Scientist: The target is the UPF0319 protein H1S06_09515 from Marinobacterium, possibly a single domain of it: MKKSITCLLATCALYPAVSFADIEIKPSNGVGILAINGKAVETKTFFSDLPELKAKNGTTQIVVEYTAEITESADDYVLEDSDTFVLTFKAADTTVRVQAPEISNRYDLKSFNRNADWRLLDDRGNPLSFTWGKLEKEGFQLGRDYEKELEEFNSTDTQAAVKSLNTETHSFNKSVPTSQPPSNVHPDQKMVGQMLEYWYEQASDETKNNFKNWLETGQ

The starting binder is a nanobody, numbered sequentially along the chain: QVQLAETGGGLVQPGGARTLSCAASESIYNFAILGWYRQAPGKPRELVAEIRSDGGINYGDSLKGRFTISRDNAANTVNLQMNNLAPEDTALYYCNALYRGPNKTIYYWGQGTQVTVSS

A model of the two together, with the target as the first chain:
């Protein structure tokens, strides 16, 4: 008589609860995610596993391209990449699927590039609003440095730029967020206090001393 | 602020027909895409039909032939004709409009109108 191993199923169901403090980005076929929030992403699929594409809740900036299969004749196709787009959107606690329409000719690819004809879908099926811009390849180079291109992009006034992603390595005061409280937001003072404590704990002893001296000089 | 208002929902018997209408607070020609989505209880929202400014039309899977989307210039509405309705078509139907501005893509939604097909 076999004693079934029925207890297995109950233990598998007790995985730790997933915290939805972030979003997951899911590219559809032909879509490449090249960077997230100013950090380059490995987009090659030569390996068996794709990288896990996650970002914190809130504003997310991604760099994307679409590779279209352009029909040349009944028996022949070529691959052609779209322009390189920067998409900036807001989402929380969801999967975001990044889609392009099916494109099989160069006229539709030109229209796609002109209109930024991307679709972003959350896990409830809602299309998300976004702002966008383009990155231009500079000169002849073996590969692109998306992080450097995004540094320039994020210093512009284009709507898709996220200036807070341009960090200065030498400035303690860059951690004080003045760049993007929404104009109508009155920050919760508990949250403000938590942020002050967080950055203080990250600071070096020298930075802490400088901050303490600033406080003590009687502003 | 763009506002969209759906009308035409209600109770319908299986095999019946119904036309949904979506009125916009500004010219429907200001939008690059006008469409209808639906959401049944406990399911994700799904595309029903959309019409692009160039006249291109897309329908959700298995809906072509039963559902027809059109624009009515005189009424400034986007309409969804639904034929041969079945209980699985029971859902909250939303009007949707895509505004394509300089460097932005903005979706506007209506409040939704309920269509219930009795079983």
């Amino acid at each position: 008589m076999k004693k079934s191993i029925t207890c297995l199923l109950a233990t598998c169901a007790l995985y730790p609860a997933v915290s939805f403090a972030d979003i997951e980005i899911k590219p559809s076929n032909g879509v490449g995610i090249l960077a997230i929030n100013g950090k380059a992403v490995e987009t090659k699929t030569f390996f068996s596993d794709l990288p896990e594409l996650k970002a914190k809740n809130g504003t997310t900036q991604i760099v994307v391209e679409y590779t279209a299969e352009i029909t040349e004749s009944a028996d022949d196709y070529v691959l052609e990449d779209s322009d390189t787009f920067v998409l900036t959107f807001k989402a929380a606690d969801t999967t975001v699927r990044v889609q392009a329409p099916e494109i099989s000719n160069r006229y539709d690819l030109k229209s796609f590039n002109r209109n930024a004809d991307w679709r972003l879908l959350d896990d409830r099926g809602n299309p998300l609003s976004f702002t966008w811009g383009k990155l231009e390849k500079e000169g002849f180079q073996l590969g692109r440095d998306y992080e450097k291109e995004l540094e320039e992009f994020n210093s512009t006034d284009t709507q898709a730029a996220v200036k807070s992603l341009n960090t200065e390595t030498h400035s303690f005061n860059k951690s004080v967020p003045t760049s993007q409280p929404p104009s109508n937001v009155h920050p919760d003072q508990k949250m403000v206090g938590q942020m002050l404590e967080y950055w203080y704990e990250q600071a070096s002893d020298e930075t802490k001393n400088n901050f303490k001296n600033w406080l003590e000089t009687g502003q | 602020q763009v506002q969209l208002a759906e009308t035409g929902g209600g109770l319908v018997q299986p095999g019946g027909a119904r036309t949904l209408s979506c009125a916009a607070s500004e010219s429907i020609y200001n939008f690059a895409i006008l469409g209808w989505y639906r959401q049944a209880p406990g399911k994700p929202r799904e595309l029903v039909a959309e019409i692009r400014s160039d006249g291109g039309i897309n329908y959700g899977d298995s809906l072509k032939g039963r559902f027809t989307i059109s624009r009515d210039n005189a009424a400034n509405t986007v309409n969804l004709q639904m034929n041969n309705l079945a209980p699985e078509d029971t859902a909250l139907y939303y009007c949707n409009a895509l505004y394509r501005g300089p460097n932005k893509t903005i979706y506007y939604w209506g409040q939704g109108t309920q269509v219930t097909v009795s079983s």

Where does it sit?

Colleague: Its CDR3 runs along target residues Pro127 to Trp132 and reaches Asn115 and Asp117. CDR2 meets the target's Arg119, and the framework covers the loop from Arg124 to Pro127. All structures and binding outcomes here are computed predictions, not measurements.

Scientist: Binder Arg100, in CDR3, forms a salt bridge with target Asp117, and both touches Asn115 and hydrogen-bonds to its backbone. Is arginine 100 to leucine good or bad for binding?

Colleague: Very bad, in the prediction. No reliable pose emerges, probably because leucine offers neither the charge nor the hydrogen bond.

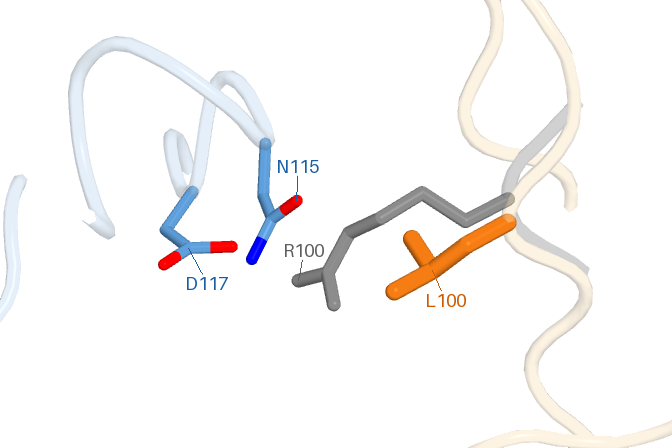
Arginine 100 to leucine beside Asn115 and Asp117, with the old side chain gray, the new one orange and target residues blue. Only one of the repeated predictions is pictured each time, with dashes for its possible hydrogen bonds; some don't hold up in repeat predictions, and the text doesn't count them.

Scientist: Binder Ile33, in CDR1, grazes target Arg119, while Tyr107, in CDR3, rests on Pro127 and Leu128 and makes a backbone hydrogen bond with Ser129. How do isoleucine 33 to leucine and tyrosine 107 to arginine affect affinity?

Colleague: Predicted affinity falls sharply, and the placement becomes uncertain. A positive charge may suit that nonpolar patch near Arg119 poorly, but the changes can't be separated.

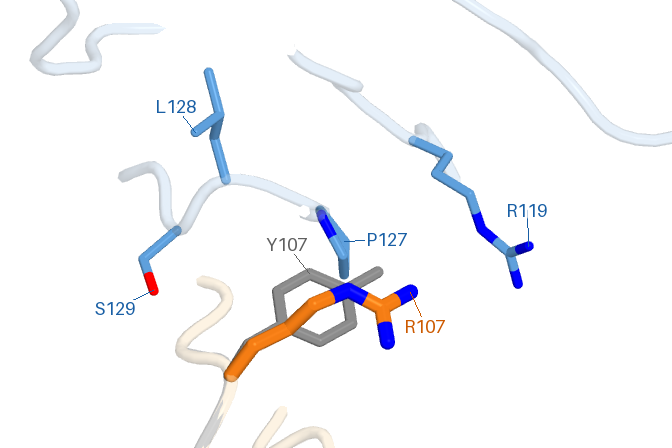
Tyrosine 107 to arginine, laid onto the earlier pose, with target Arg119, Pro127, Leu128 and Ser129.

Scientist: Binder Glu50, in CDR2, forms a salt bridge with target Arg119, which Ile33 brushes. How does combining isoleucine 33 to tyrosine with glutamate 50 to aspartate alter recognition?

Colleague: Modelled recognition worsens, again without a trustworthy pose. Aspartate may be too short for the bridge, or tyrosine may crowd it.

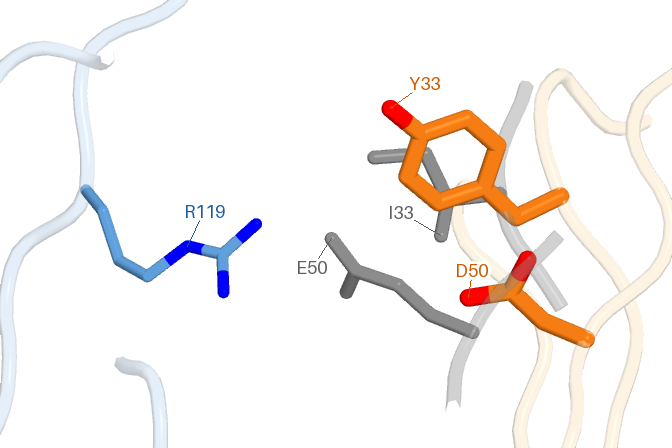
Glutamate 50 to aspartate and isoleucine 33 to tyrosine near target Arg119.

Scientist: In CDR3, Asn103 hydrogen-bonds to the backbone of target Trp132, and Thr105 lies against Phe130, pairing backbones with it. Do asparagine 103 to glycine and threonine 105 to isoleucine improve or worsen binding?

Colleague: They greatly improve predicted binding, and this design becomes the incumbent. The backbone pairings survive, the asparagine's extra bond goes, and binder Pro102 gains a backbone hydrogen bond with target Gln159. Glycine may let the loop settle, and isoleucine may suit the aromatic Phe130, but neither can take sole credit.

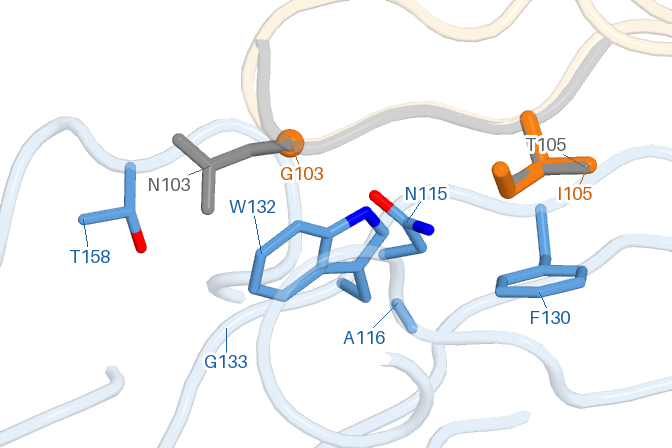
Threonine 105 to isoleucine and asparagine 103 to glycine, with target Asn115, Ala116, Phe130 and Trp132.

Scientist: Binder Tyr107 still covers target Pro127 and Leu128 and bonds to Ser129. Is tyrosine 107 to tryptophan good or bad?

Colleague: Good, by the prediction, so it is carried forward. Tryptophan keeps those contacts and also lies against target Arg119. Its broader ring probably spans both the nonpolar patch and the arginine.

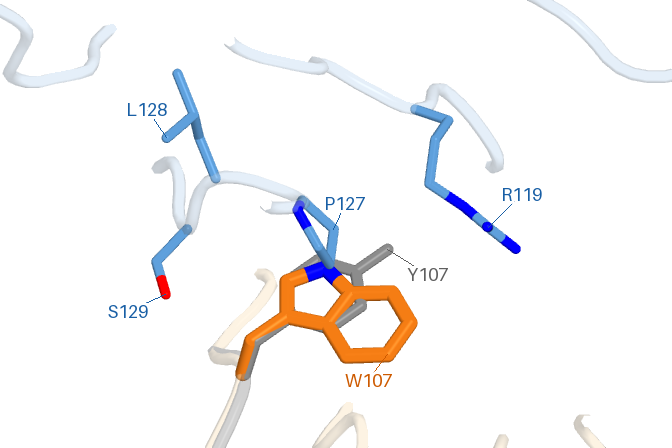
Tyrosine 107 to tryptophan, with target Arg119, Pro127, Leu128 and Ser129.

Scientist: Binder Gly103 pairs backbones with target Trp132. What does glycine 103 to leucine do to affinity?

Colleague: Computed affinity decreases. Leucine keeps the pairing and adds contact with Trp132, but binder Pro102 loses its bond to Gln159. A side chain here may distort the loop's tip.

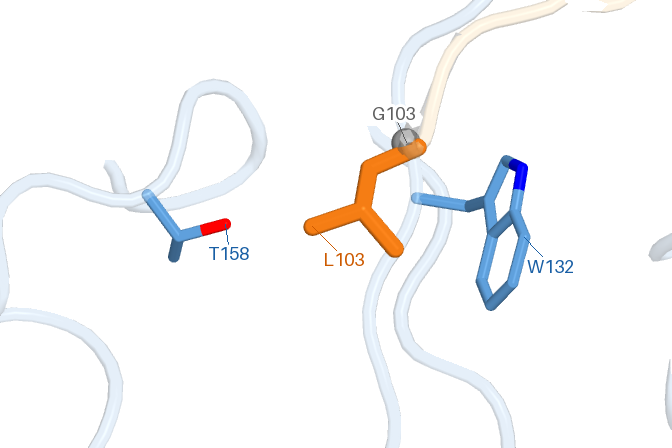
Glycine 103 to leucine beside target Trp132 and Thr158.

Scientist: Binder Trp107 spans target Arg119, Pro127 and Leu128. How does tryptophan 107 to glutamine alter recognition?

Colleague: Predicted recognition gets much worse. Glutamine retains Pro127, Leu128 and the Ser129 bond but loses Arg119. A slim polar side chain presumably covers this surface poorly.

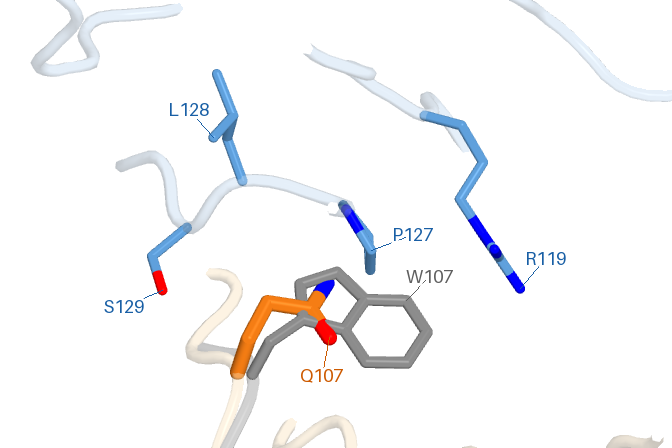
Tryptophan 107 to glutamine, with target Arg119, Pro127, Leu128 and Ser129.

Scientist: Binder Gly101 skims target Trp132, and Gly103 bonds to its backbone. Do glycine 101 to lysine and glycine 103 to glutamate help or hurt?

Colleague: They hurt predicted binding. Lysine hardly engages, while glutamate keeps the pairing, touches target Thr158 and Gln159, and bonds to the latter's backbone. Those gains don't explain the decline; losing the glycines may strain the turn.

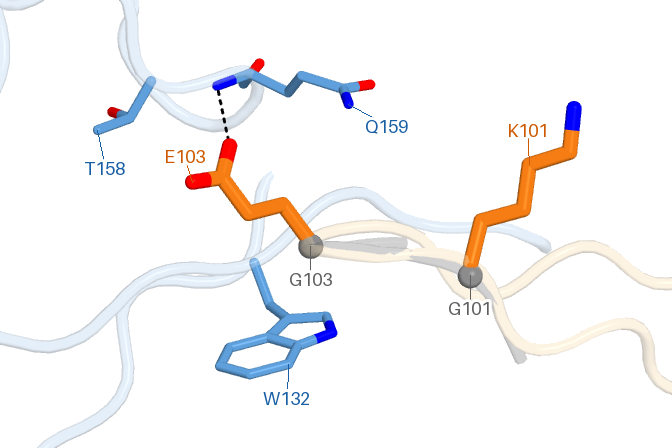
Glycine 103 to glutamate and glycine 101 to lysine, with the old binder laid onto the new pose near target Trp132, Thr158 and Gln159.

Scientist: Binder Ile105 sits against target Phe130, their backbones bonded. Good or bad: isoleucine 105 to aspartate?

Colleague: Very bad, as modelled. The nanobody adopts a different pose, with the aspartate touching target Thr43 instead. Burying a charge against Phe130 is probably too costly.

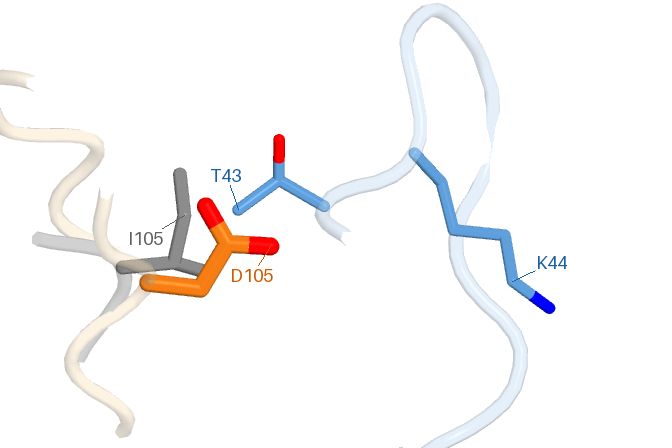
Isoleucine 105 to aspartate, with the old binder laid onto the new pose near target Thr43 and Lys44.

Scientist: In the incumbent, Arg100 leans on target Asn115. What is the effect of arginine 100 to isoleucine on affinity?

Colleague: Expected affinity drops steeply, with no dependable pose. As with leucine, a shorter nonpolar side chain seems ill suited to the polar pair of Asn115 and Asp117.

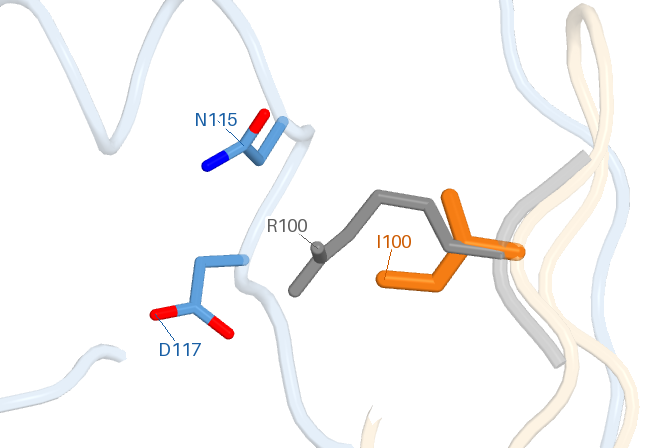
Arginine 100 to isoleucine near target Asn115 and Asp117.

Scientist: Back at Ile105, on target Phe130, how does isoleucine 105 to methionine alter recognition?

Colleague: Predicted recognition improves, making this the incumbent. The packing and backbone bond with Phe130 persist, so the contacts alone don't explain it. Flexible, nonpolar methionine may fit the ring more snugly.

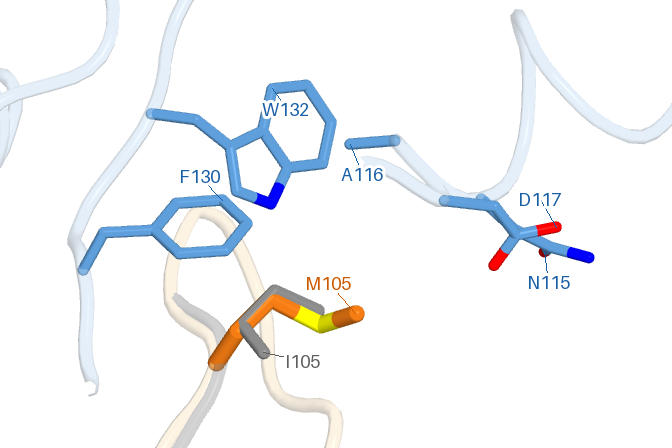
Isoleucine 105 to methionine, with target Asn115, Ala116, Asp117, Phe130 and Trp132.

Scientist: Binder Lys104 rests on target Thr131, and Trp107 on Arg119, Pro127 and Leu128. Do lysine 104 to threonine and tryptophan 107 to tyrosine improve or worsen binding?

Colleague: They worsen it in the prediction. Threonine only brushes its target neighbours, and tyrosine trades packing on Arg119 for a hydrogen bond. Tyrosine has already trailed tryptophan, so the cost of threonine is unclear.

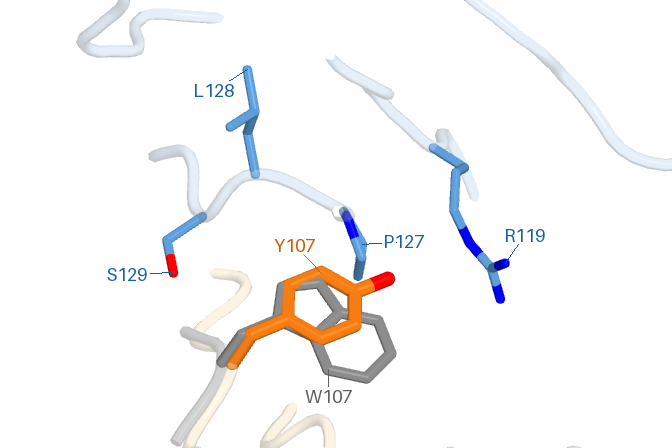
Tryptophan 107 to tyrosine, with target Arg119, Pro127, Leu128 and Ser129.

Scientist: Binder Gly103 bonds to target Trp132, and Ile106 just grazes Ser129. Is glycine 103 to leucine with isoleucine 106 to glycine good or bad?

Colleague: Predicted to be very bad. Leucine again touches Trp132 while binder Pro102 loses Gln159, and Gly106 stays marginal. The drop exceeds that of leucine alone in an earlier incumbent, hinting that glycine loosens the binder's strand.

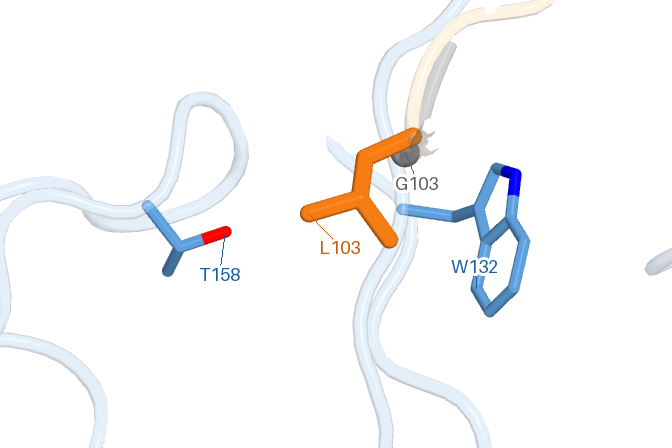
Glycine 103 to leucine beside target Trp132 and Thr158.

Scientist: Given that faint contact with target Ser129, how does isoleucine 106 to leucine affect affinity?

Colleague: There is no discernible effect on predicted affinity, so the incumbent stays. Leucine meets Ser129 just as lightly, and similar bulk probably serves equally well.

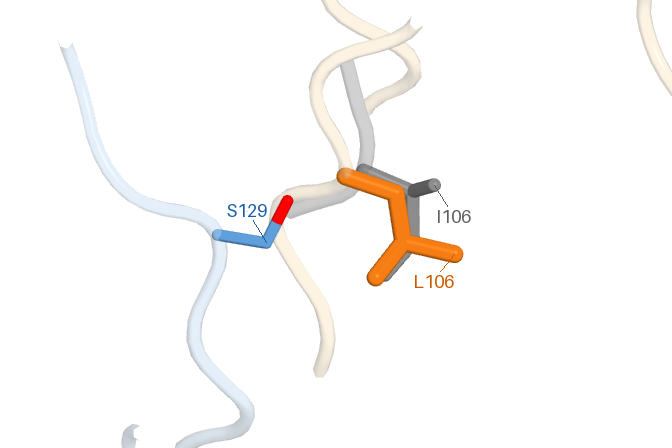
Isoleucine 106 to leucine near target Ser129.

Scientist: Binder Arg100 now touches target Asn115 and forms a salt bridge with Asp117, while Pro102 has its backbone bond with Gln159. How do arginine 100 to histidine and proline 102 to tyrosine alter recognition?

Colleague: Modelled recognition deteriorates greatly. Histidine touches Asn115 and bonds to its backbone, and tyrosine keeps the Gln159 bond, but the salt bridge disappears. That loss is a plausible cause, though proline's rigidity may matter too.

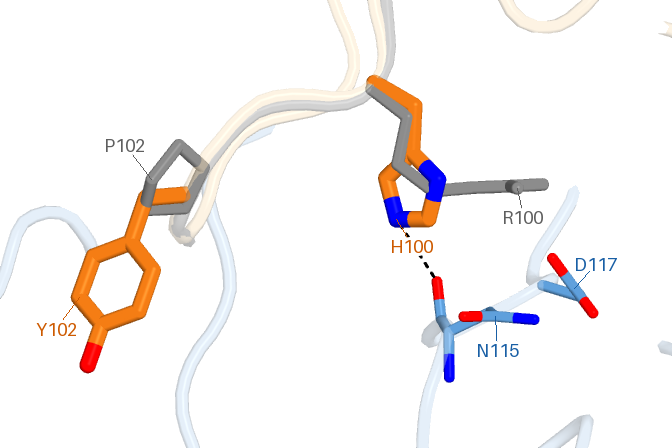
Arginine 100 to histidine and proline 102 to tyrosine, with target Asn115 and Asp117.

Scientist: Trp107 still covers target Arg119, Pro127 and Leu128. Does tryptophan 107 to phenylalanine improve or worsen binding?

Colleague: It greatly worsens predicted binding. Phenylalanine keeps Pro127, Leu128 and the Ser129 bond but misses Arg119, and the binder's framework Arg45 stops packing against target Asn126. An aromatic ring alone seems insufficient without tryptophan's reach.

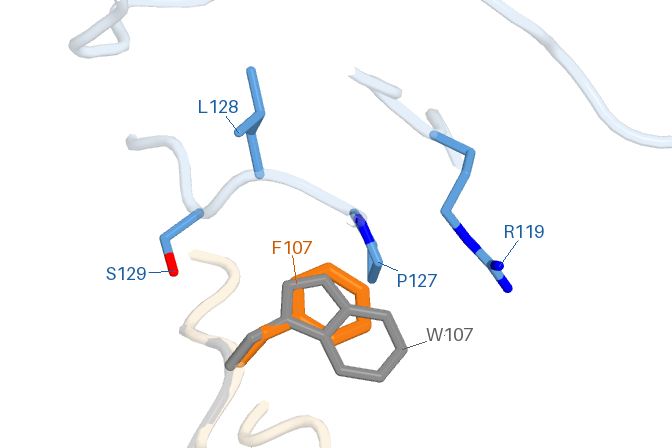
Tryptophan 107 to phenylalanine, with target Arg119, Pro127, Leu128 and Ser129.

Scientist: Which design comes out best overall?

Colleague: The one with asparagine 103 to glycine, threonine 105 to methionine and tyrosine 107 to tryptophan. Its interface is confidently modelled, and it is predicted to bind far better than the start: QVQLAETGGGLVQPGGARTLSCAASESIYNFAILGWYRQAPGKPRELVAEIRSDGGINYGDSLKGRFTISRDNAANTVNLQMNNLAPEDTALYYCNALYRGPGKMIWYWGQGTQVTVSS

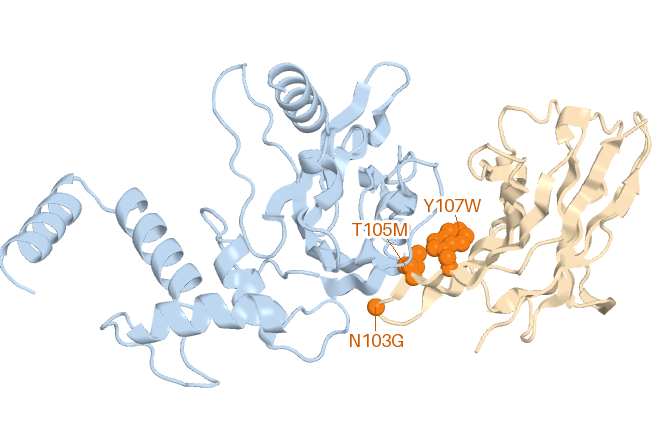
The final complex, with the target pale blue, the binder pale orange and the side chains that differ from the start as orange spheres.

Scientist: So what does this target want from a binder?

Colleague: The predictions favor a CDR3 that pairs backbones with target Phe130 and Trp132. On the binder, they prefer long, positive Arg100 facing Asp117, Gly103 at the turn, nonpolar Met105 against Phe130, and broad Trp107 across Arg119, Pro127 and Leu128. Position 106 accepts isoleucine or leucine.

The best design also keeps Glu50 paired with target Arg119, Pro102 bonded to Gln159, Lys104 on Thr131, and framework Tyr37, Pro44, Arg45 and Trp109 against the target's loop, though none is changed in isolation. The predictions argue against replacing Arg100, adding bulk at 103, putting a negative charge at 105, or shrinking the side chain at 107.